# Reading a Nanobody Interface, One Mutation at a Time

The target is an FlgD Ig-like domain-containing protein from a Calditrichota bacterium, possibly one domain of it. The binder is a nanobody, a small single-domain antibody, and both chains are numbered sequentially along the sequences shown.

Target sequence: MFRREKTHKLLQETQSLEMPGEFNLAQNSPNPFSGQTAICFSVPQPGNIKIMVYNHREELQCTLHDGYLEPGSYRLIWNGSGSESRPLKPGSYHYCLQAEGFFVTRKLTITQVSK

Starting binder sequence: QVQLQESGGGLVQAGGSLRLSCAASGTDDDINPMGWYRQAPGKQREWVAGIMIYGTTAYADFVKGRFTISRDNAKNTVFLQMNSLKPEDTAVYYCNRLDEPGPWSKDPWGKGTQVTVSS

Predicted structure:
Amino acid sequence: MFRREKTHKLLQETQSLEMPGEFNLAQNSPNPFSGQTAICFSVPQPGNIKIMVYNHREELQCTLHDGYLEPGSYRLIWNGSGSESRPLKPGSYHYCLQAEGFFVTRKLTITQVSK
Amino acid sequence: QVQLQESGGGLVQAGGSLRLSCAASGTDDDINPMGWYRQAPGKQREWVAGIMIYGTTAYADFVKGRFTISRDNAKNTVFLQMNSLKPEDTAVYYCNRLDEPGPWSKDPWGKGTQVTVSS
Repeated sequence: MFRREKTHKLLQETQSLEMPGEFNLAQNSPNPFSGQTAICFSVPQPGNIKIMVYNHREELQCTLHDGYLEPGSYRLIWNGSGSESRPLKPGSYHYCLQAEGFFVTRKLTITQVSK
Repeated sequence: QVQLQESGGGLVQAGGSLRLSCAASGTDDDINPMGWYRQAPGKQREWVAGIMIYGTTAYADFVKGRFTISRDNAKNTVFLQMNSLKPEDTAVYYCNRLDEPGPWSKDPWGKGTQVTVSS
């Protein structure tokens, strides 16, 4: 029951000769979005990884991932829910990847659900 | 366009300190997440430290608490306090934006400031 509204998931890529050599945070897709979006990122070495979402005033809205990850490429599906499992309001947001020695931010836009 | 001017580099003995500055001009109110990068001859530019507008910071592993990034938003200036310097810190240091498109920012790179640490 603790995760009934938590919809993000991580996809472990299959082992391949193209293991990532650097951290990367991709632009979410779709963007803008109103239902779901995918946030893809890469981890070149094992360590603790945080994926966080901030509003336009850089106030933390939710933490999508905070934990140890092996090297690889990852895909996180997010429905726009905040830390209280409630939908974030339409608007502009920042999402970031934070790891030991690495930090990058990108913008995303949540749009109003239309009929 | 934004102009970036790095300063504060110099020659220092190992164990010494330097304070780098990065002034952004050409925009009045554009305060952005900013980072420091460095490049040694024949090597790729690498990220050193980053700071968001409201003070969230992150550091590369090799910093190991020796460097502190800070900012003065009223002056649109970012600083890097570098302590316990090592010869491997020798590089040209640059500042640039951390936000979209990250290191692919449309803003040009400045000339950088040379840091040379002698043993």

The patch of target in play combines strand residues (Met52, Tyr54, Gln98, Ala99, Phe102, Phe103, Val104, Thr105) with loop residues (Phe23, His56, Arg57, Glu58, Glu100, Gly101). It is a greasy, aromatic surface with charged neighbours, notably Glu58 and Glu100.

In the starting model, the binder's Trp47 lies against the target's Gly101, Phe102 and Phe103. Binder residues 52 to 54, in the second binding loop (CDR2), sit near Glu58, and Leu98 in the third loop (CDR3) rests on Phe103. The binder's Asp61 sits close to Glu100, a pairing of like charges.

Every structure and every binding outcome described here is computed; nothing has been measured at the bench.

Each mutant changes the parent sequence, meaning the best design so far. A mutation is kept only if the mutant is predicted to beat that parent.

## 1. p.Met52Leu

Q: Met52 sits in CDR2, where its long, flexible side chain touches the target's Glu58 and Phe103. Leucine is also nonpolar, but shorter and branched. Were the binder to carry p.Met52Leu, how would it fare against the target relative to the parent sequence?

A: Likely better; the predicted gain is a plain one, and Leu52 joins the parent sequence. Leu52 keeps Glu58 but gives up Phe103. The new contacts come from its neighbours: Trp47 reaches Gln98 and forms a backbone-to-backbone hydrogen bond with Gly101, while Thr56 now rests on Glu58. The more compact side chain may let the surrounding residues settle closer.

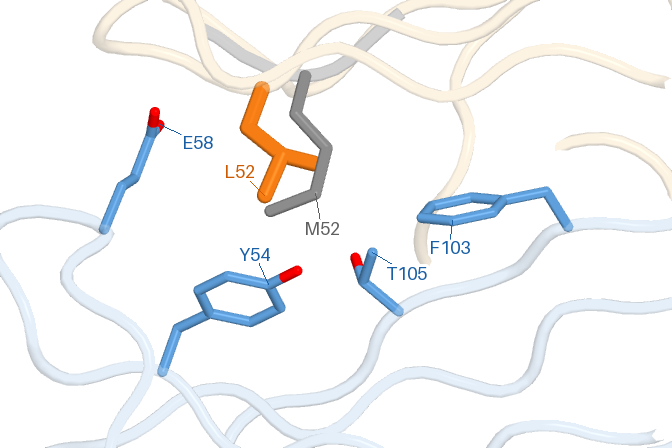
Close-up of p.Met52Leu, with the old side chain in gray, the new one in orange and the target's Tyr54, Glu58, Phe103 and Thr105 in blue. These views use one predicted model apiece and draw its polar contacts as dashes; some don't hold up in repeat predictions, and the text doesn't count them.

## 2. p.Leu52Lys

Q: The same position is changed again. Leu52 lies against the target's Glu58, and lysine would put a positive charge near that negative one. We are deciding which designs to keep, so should the p.Leu52Lys mutant bind the target worse than the parent sequence?

A: Yes, far worse, by prediction, so Leu52 stays. The model finds no placement for the mutant that can be trusted, so there are no new contacts to read. One inference is that this spot favours a nonpolar side chain, and that attraction to Glu58 does not repay the cost of crowding a charge into it.

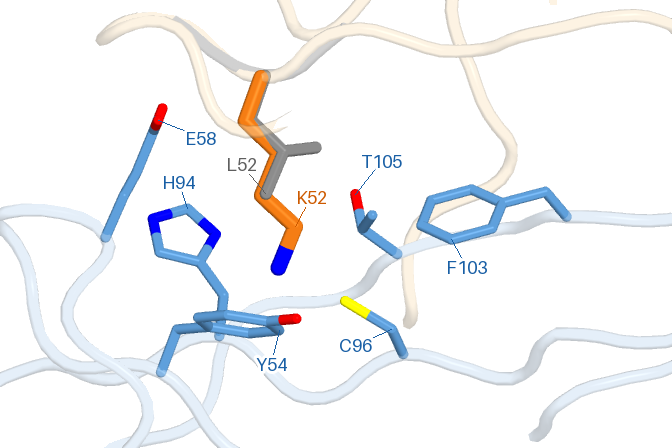
Close-up of p.Leu52Lys, laid onto the earlier design's pose, with the target's Tyr54, Glu58, His94, Cys96, Phe103 and Thr105.

## 3. p.Asp99Gly

Q: Asp99 is in CDR3 and only grazes the target's Thr105. Glycine removes the side chain and its negative charge altogether. Would p.Asp99Gly be considered an affinity-maturing change?

A: No, it is predicted to erode affinity badly, and Asp99 is retained. The mutant has no reliable modelled pose. So slight a contact does not explain so large a loss. Glycine makes a backbone more flexible, so the loop may hold its shape less well, but that remains a guess.

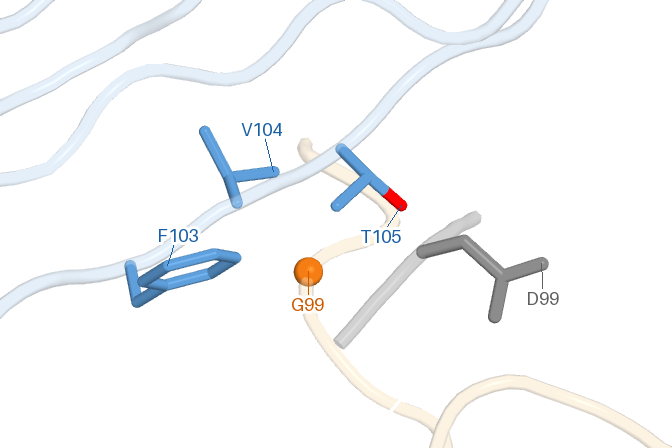
Close-up of p.Asp99Gly, with the target's Phe103, Val104 and Thr105.

## 4. p.Thr56Lys

Q: Thr56, in CDR2, is busy. It lies against the target's Tyr54 and Glu58, its backbone hydrogen-bonds to Glu58, and its side chain hydrogen-bonds to both the backbone and the side chain of Glu58. What does p.Thr56Lys do to the predicted strength of the complex?

A: It weakens it, so Thr56 stays in the parent sequence. The modelling gives no dependable position for Lys56. Lysine carries a charge opposite to that of Glu58, yet this seems not to make up for losing threonine's small hydroxyl-bearing side chain, which suits the existing hydrogen bonds.

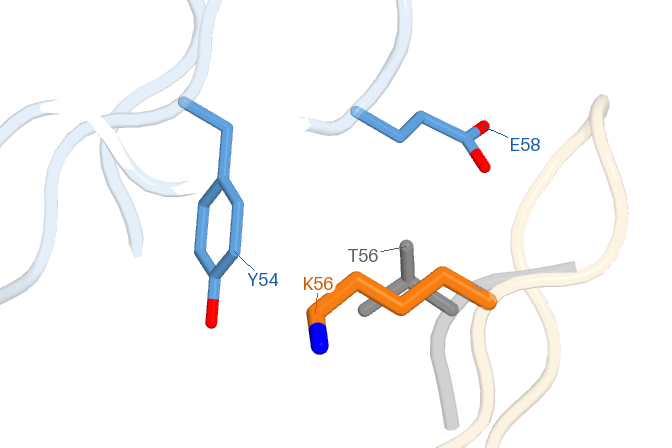
Close-up of p.Thr56Lys, with the target's Tyr54 and Glu58.

## 5. p.Thr56Glu

Q: Now the opposite charge is tried at the same place. Glutamate replaces Thr56, whose contacts with Tyr54 and hydrogen bonds to Glu58 are unchanged in the parent sequence. Pick the right word for the p.Thr56Glu mutant's predicted binding: stronger or weaker?

A: Weaker, and by a large margin; the threonine is kept. Again no convincing pose emerges. Glutamate also lacks the compact hydroxyl group, and it would bring a second negative charge up to Glu58, where repulsion is the likely penalty.

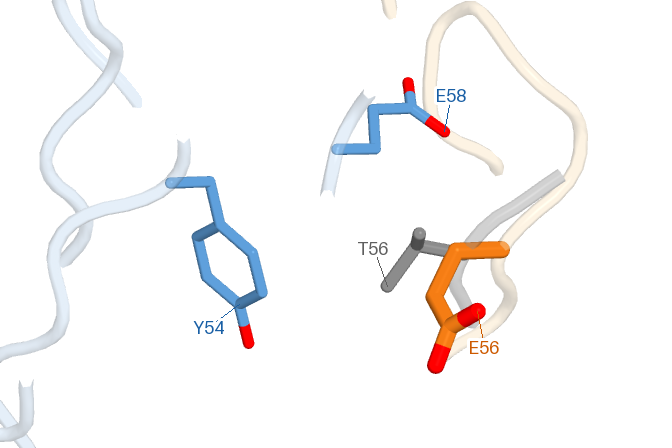
Close-up of p.Thr56Glu, with the target's Tyr54 and Glu58.

## 6. p.Leu98Phe

Q: Leu98, in CDR3, rests on the target's Phe103, and its backbone pairs with the backbone of Thr105. Phenylalanine stays nonpolar but adds a bulky ring. Were the binder to carry p.Leu98Phe, how would it fare against the target relative to the parent sequence?

A: Likely far worse, so Leu98 remains. The model cannot place the mutant with confidence. Ring-on-ring contact with Phe103 might sound attractive, but the larger side chain probably does not fit the space that leucine fills.

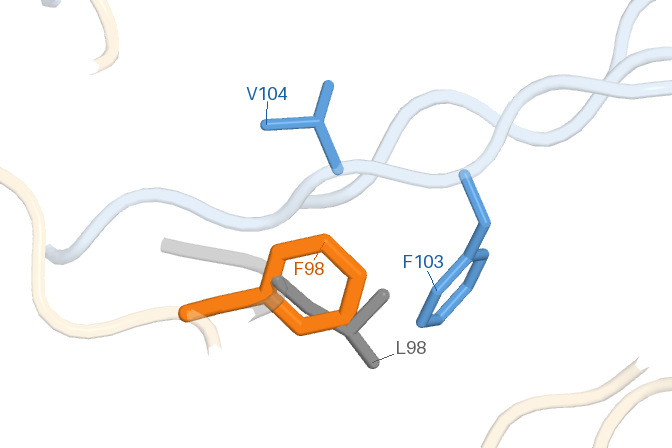
Close-up of p.Leu98Phe, with the target's Phe103 and Val104.

## 7. p.Tyr54Ile

Q: Tyr54 of the binder, in CDR2, lies against the target's Arg57 and Glu58, and its backbone hydrogen-bonds to Glu58. Isoleucine swaps the ring for a smaller nonpolar side chain that branches right beside the backbone. Should the p.Tyr54Ile mutant bind the target worse than the parent sequence?

A: Yes, worse, according to the prediction, and Tyr54 is kept. No trustworthy arrangement is available to show what Ile54 would touch. Branching so near the backbone restricts the shapes a chain can adopt, which may suit this loop poorly.

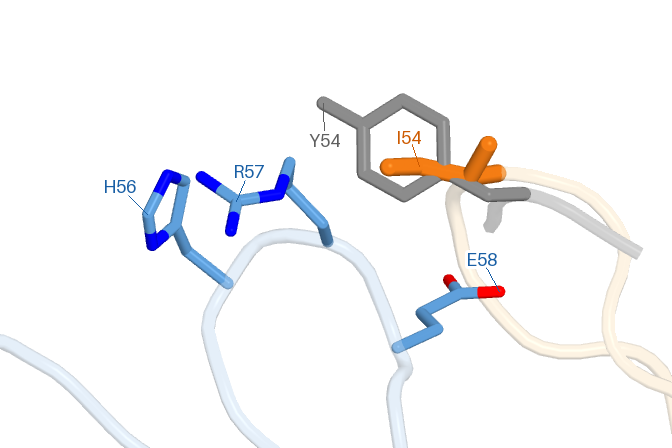
Close-up of p.Tyr54Ile, with the target's His56, Arg57 and Glu58.

## 8. p.Leu52Tyr

Q: Back at position 52, Leu52 still lies against the target's Glu58. Tyrosine offers a large aromatic ring tipped with a hydroxyl group. Would p.Leu52Tyr be considered an affinity-maturing change?

A: No, the computed affinity drops sharply, and Leu52 holds its place. The mutant's pose is too uncertain to interpret. Tyrosine is both bulkier and more polar than leucine, and either property could be the trouble at this position.

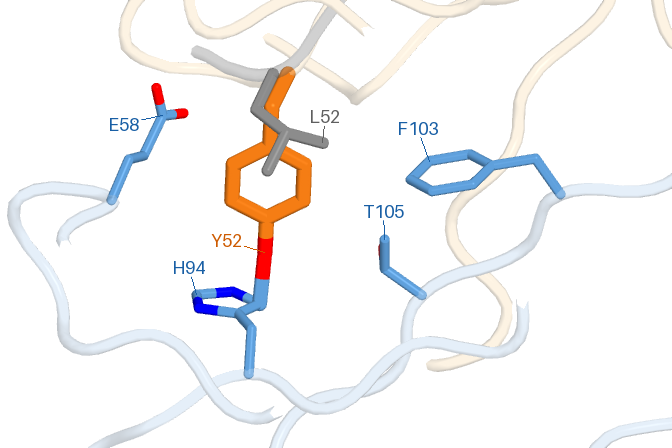
Close-up of p.Leu52Tyr, with the target's Glu58, His94, Phe103 and Thr105.

## 9. p.Tyr54Thr

Q: Threonine is small and polar, and it too branches beside the backbone. It would replace Tyr54, which touches the target's Arg57 and Glu58 and hydrogen-bonds to Glu58 through its backbone. What does p.Tyr54Thr do to the predicted strength of the complex?

A: It weakens it greatly, so the tyrosine survives once more. The modelled complex does not settle into a believable pose. Threonine shares isoleucine's branching and offers less nonpolar surface as well, which could explain the heavy loss.

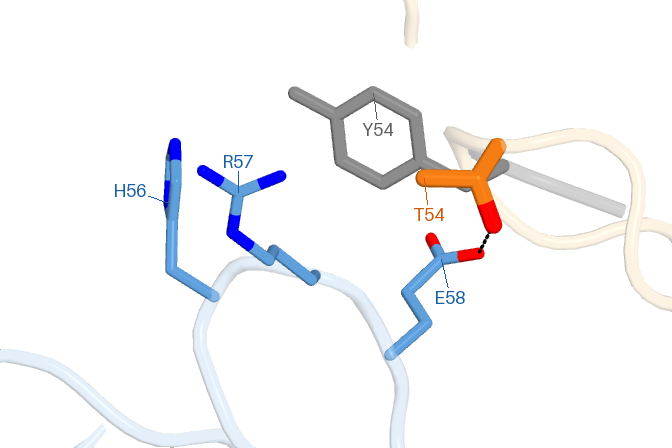
Close-up of p.Tyr54Thr, with the target's His56, Arg57 and Glu58.

## 10. p.Leu52Asn

Q: Asparagine is close to leucine in size but polar, with no charge. It would take over from Leu52 beside the target's Glu58. Pick the right word for the p.Leu52Asn mutant's predicted binding: stronger or weaker?

A: Weaker, and far so; Leu52 stays. Here too the model offers no firm placement. Because the two side chains are similar in size, polarity is the likelier culprit, consistent with a position that prefers a nonpolar group.

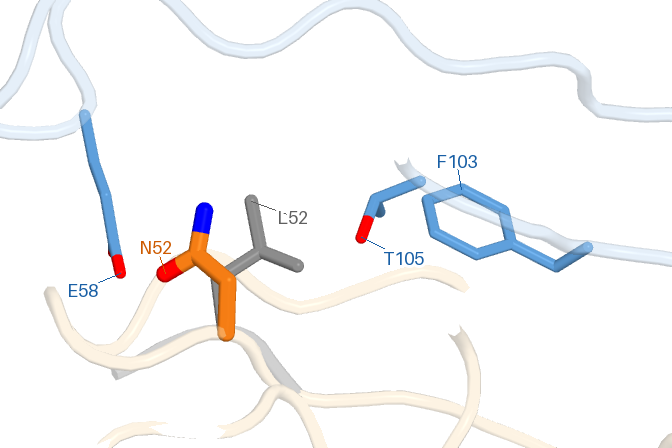
Close-up of p.Leu52Asn, laid onto the earlier design's pose, with the target's Glu58, Phe103 and Thr105.

## 11. p.Tyr54Leu

Q: Leucine is nonpolar like isoleucine, but it branches one carbon further from the backbone. It would replace Tyr54, with its contacts to the target's Arg57 and Glu58 and its backbone hydrogen bond to Glu58. Were the binder to carry p.Tyr54Leu, how would it fare against the target relative to the parent sequence?

A: Likely better, a plain predicted gain, and Leu54 enters the parent sequence. Leu54 keeps all of the tyrosine's listed contacts, while Asp61 loses its backbone hydrogen bond to Glu100 and its packing there. These contacts do not account for the improvement. A flexible nonpolar side chain without branching at the backbone may simply suit the loop.

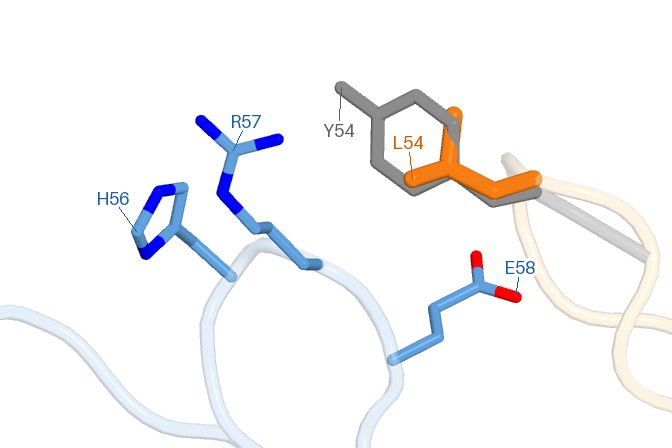
Close-up of p.Tyr54Leu, with the target's His56, Arg57 and Glu58.

## 12. p.Pro103Ile

Q: Pro103 is in CDR3, at the margin of the interface, where it only brushes the target's Phe103. Isoleucine is nonpolar too, but lacks proline's rigid ring. Should the p.Pro103Ile mutant bind the target worse than the parent sequence?

A: No, about the same, by prediction, so the mutation is not carried forward. Ile103 makes an equally faint contact, now with Val104. With so little touching the target before or after, a flat result is unsurprising.

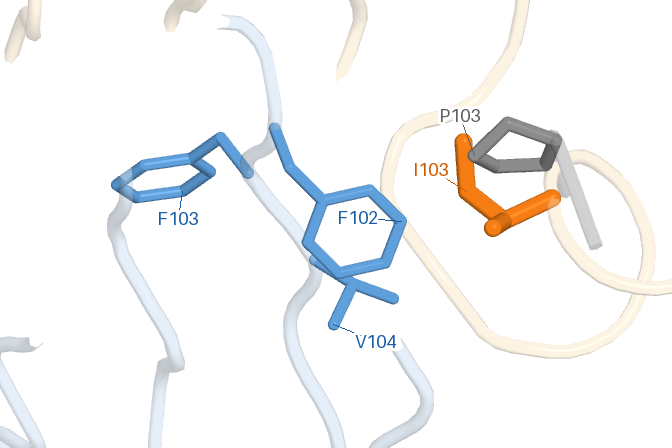
Close-up of p.Pro103Ile, with the target's Phe102, Phe103 and Val104.

## 13. p.Glu100Pro

Q: Glu100 of the binder, in CDR3, lies against the target's Arg106 and forms a salt bridge with it. Proline has no charge and cannot do that. Would p.Glu100Pro be considered an affinity-maturing change?

A: No, predicted affinity stays flat, and Glu100 is kept. Pro100 rests on Val104 instead, and its backbone hydrogen-bonds to Arg106, while Trp104 loses its contact with Val104. The new contacts may roughly offset the lost salt bridge.

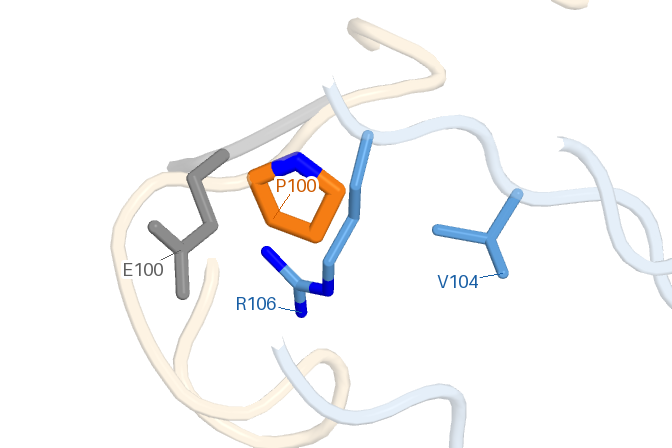
Close-up of p.Glu100Pro, with the target's Val104 and Arg106.

## 14. p.Ala58Phe

Q: Ala58, at the end of CDR2, reaches the target's Phe103 with just a methyl group. Phenylalanine would put a large aromatic ring there. What does p.Ala58Phe do to the predicted strength of the complex?

A: It strengthens it by a large margin, and Phe58 joins the parent sequence. The ring covers the target's Met52 and Tyr54 as well as Phe103. Elsewhere, the backbone of Asp61 hydrogen-bonds to Glu100, and Asp99 settles against Thr105. The likely reason is the added nonpolar, aromatic surface set against a greasy part of the target.

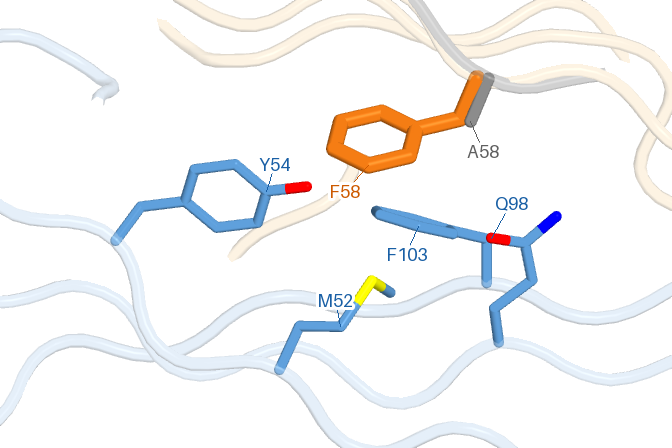
Close-up of p.Ala58Phe, with the target's Met52, Tyr54, Gln98 and Phe103.

## 15. p.Gly55Ala

Q: Gly55, in CDR2, contributes a backbone hydrogen bond to the target's Glu58. Alanine adds a single methyl group. Pick the right word for the p.Gly55Ala mutant's predicted binding: stronger or weaker?

A: Neither; it comes out about equal, so Gly55 stays. Ala55 keeps the backbone hydrogen bond, and Leu52 picks up contacts with Tyr54, His94 and Thr105. Those extra contacts bring no predicted benefit, and the model does not show why.

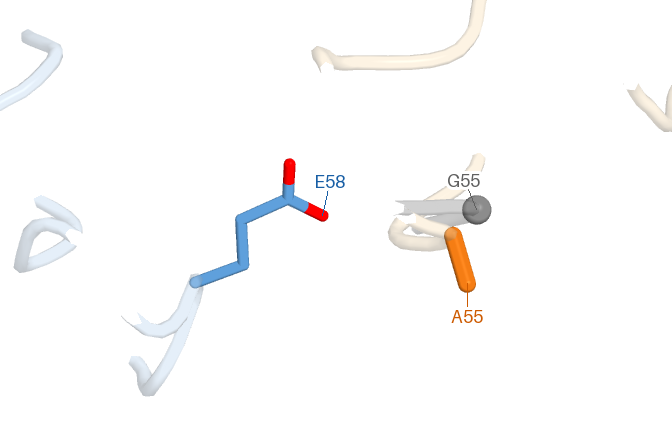
Close-up of p.Gly55Ala, with the target's Glu58.

## 16. p.Trp104Tyr

Q: Trp104, in CDR3, lies against the target's Phe102. Tyrosine is still aromatic, but smaller and more polar. Were the binder to carry p.Trp104Tyr, how would it fare against the target relative to the parent sequence?

A: Likely on par, so Trp104 is retained. Tyr104 holds no lasting contact with the target, yet the prediction barely moves. The tryptophan's contact with Phe102 probably adds little to the modelled binding.

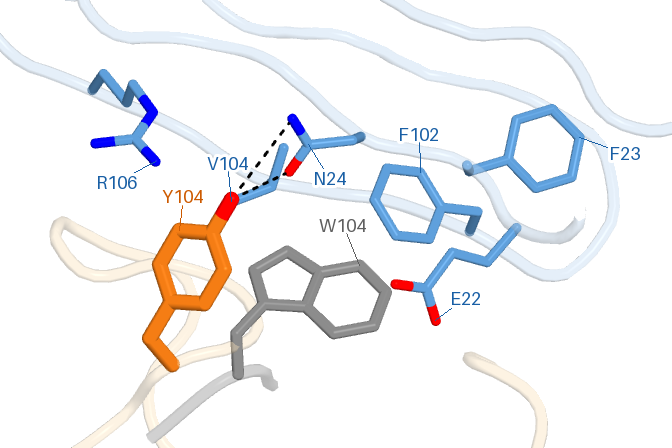
Close-up of p.Trp104Tyr, with the target's Glu22, Phe23, Asn24, Phe102, Val104 and Arg106.

## 17. p.Phe58Leu

Q: Phe58 spreads over the target's Met52, Tyr54 and Phe103. Leucine is nonpolar as well, but smaller and without a ring. Should the p.Phe58Leu mutant bind the target worse than the parent sequence?

A: Yes, far worse, by prediction, and Phe58 stays. Leu58 touches only Phe103. Contacts also vanish nearby: Pro33 leaves Thr105, and the backbone hydrogen bonds from Gly55 to Glu58 and from Tyr59 to Gln98 are gone. A nonpolar side chain alone seems insufficient here; the size and aromatic ring of phenylalanine appear to matter.

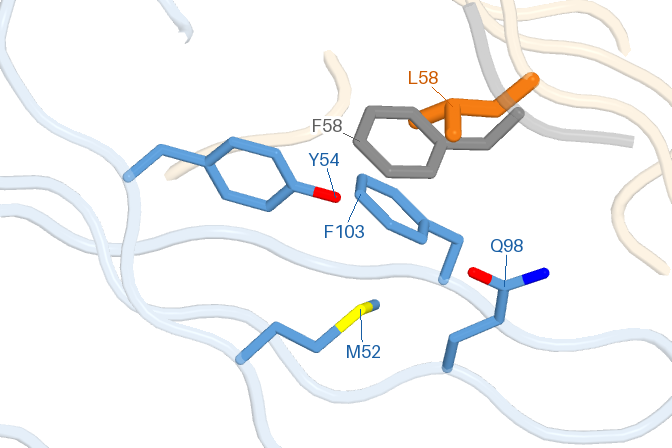
Close-up of p.Phe58Leu, with the target's Met52, Tyr54, Gln98 and Phe103.

## The best design

The overall best is the parent sequence as it now stands, carrying p.Met52Leu + p.Tyr54Leu + p.Ala58Phe. It is predicted to bind far better than the starting design, and its modelled interface is confident.

Final binder sequence: QVQLQESGGGLVQAGGSLRLSCAASGTDDDINPMGWYRQAPGKQREWVAGILILGTTFYADFVKGRFTISRDNAKNTVFLQMNSLKPEDTAVYYCNRLDEPGPWSKDPWGKGTQVTVSS

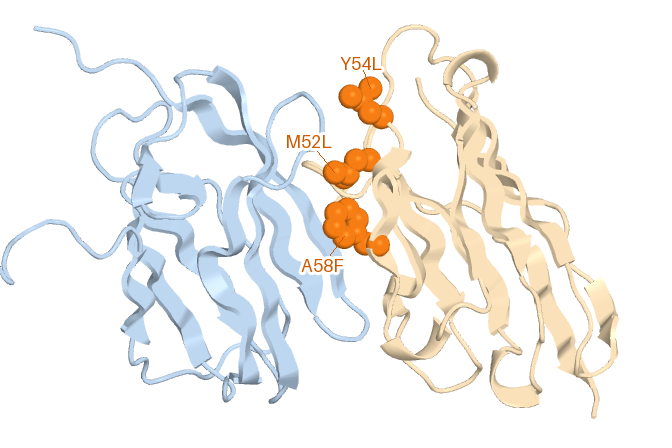
The whole final complex, with the target in pale blue, the binder in pale orange and the side chains that differ from the start as orange spheres.

## What this target wants from a binder

The predictions favor a binder whose CDR2 does most of the work. Position 58 wants a large aromatic side chain over the target's Met52, Tyr54 and Phe103; phenylalanine far outperforms both alanine and leucine. Position 52 wants compact leucine: methionine is somewhat worse, while lysine, tyrosine and asparagine are all far worse.

Position 54 favors leucine over tyrosine, with isoleucine and threonine worse still, so side chains that branch beside the backbone are best avoided there. Position 56 should keep threonine, whose small hydroxyl-bearing side chain serves Glu58. A charge of either sign hurts, and a negative one hurts more.

In CDR3, Leu98 is best left alone, since phenylalanine is predicted to be far worse. Asp99 should not become glycine, though the reason is unclear. Positions 55, 100, 103 and 104 tolerated the single changes tried, which makes them possible places to vary for other purposes. Trp47 lies across Gly101, Phe102 and Phe103 and looks important, but it was never mutated, so its value is inferred from contacts alone.

The broader lesson is to match nonpolar surface to the target's greasy strands, meet Glu58 with small hydrogen-bonding groups and backbone, and not assume that an opposite charge or a bigger ring will help.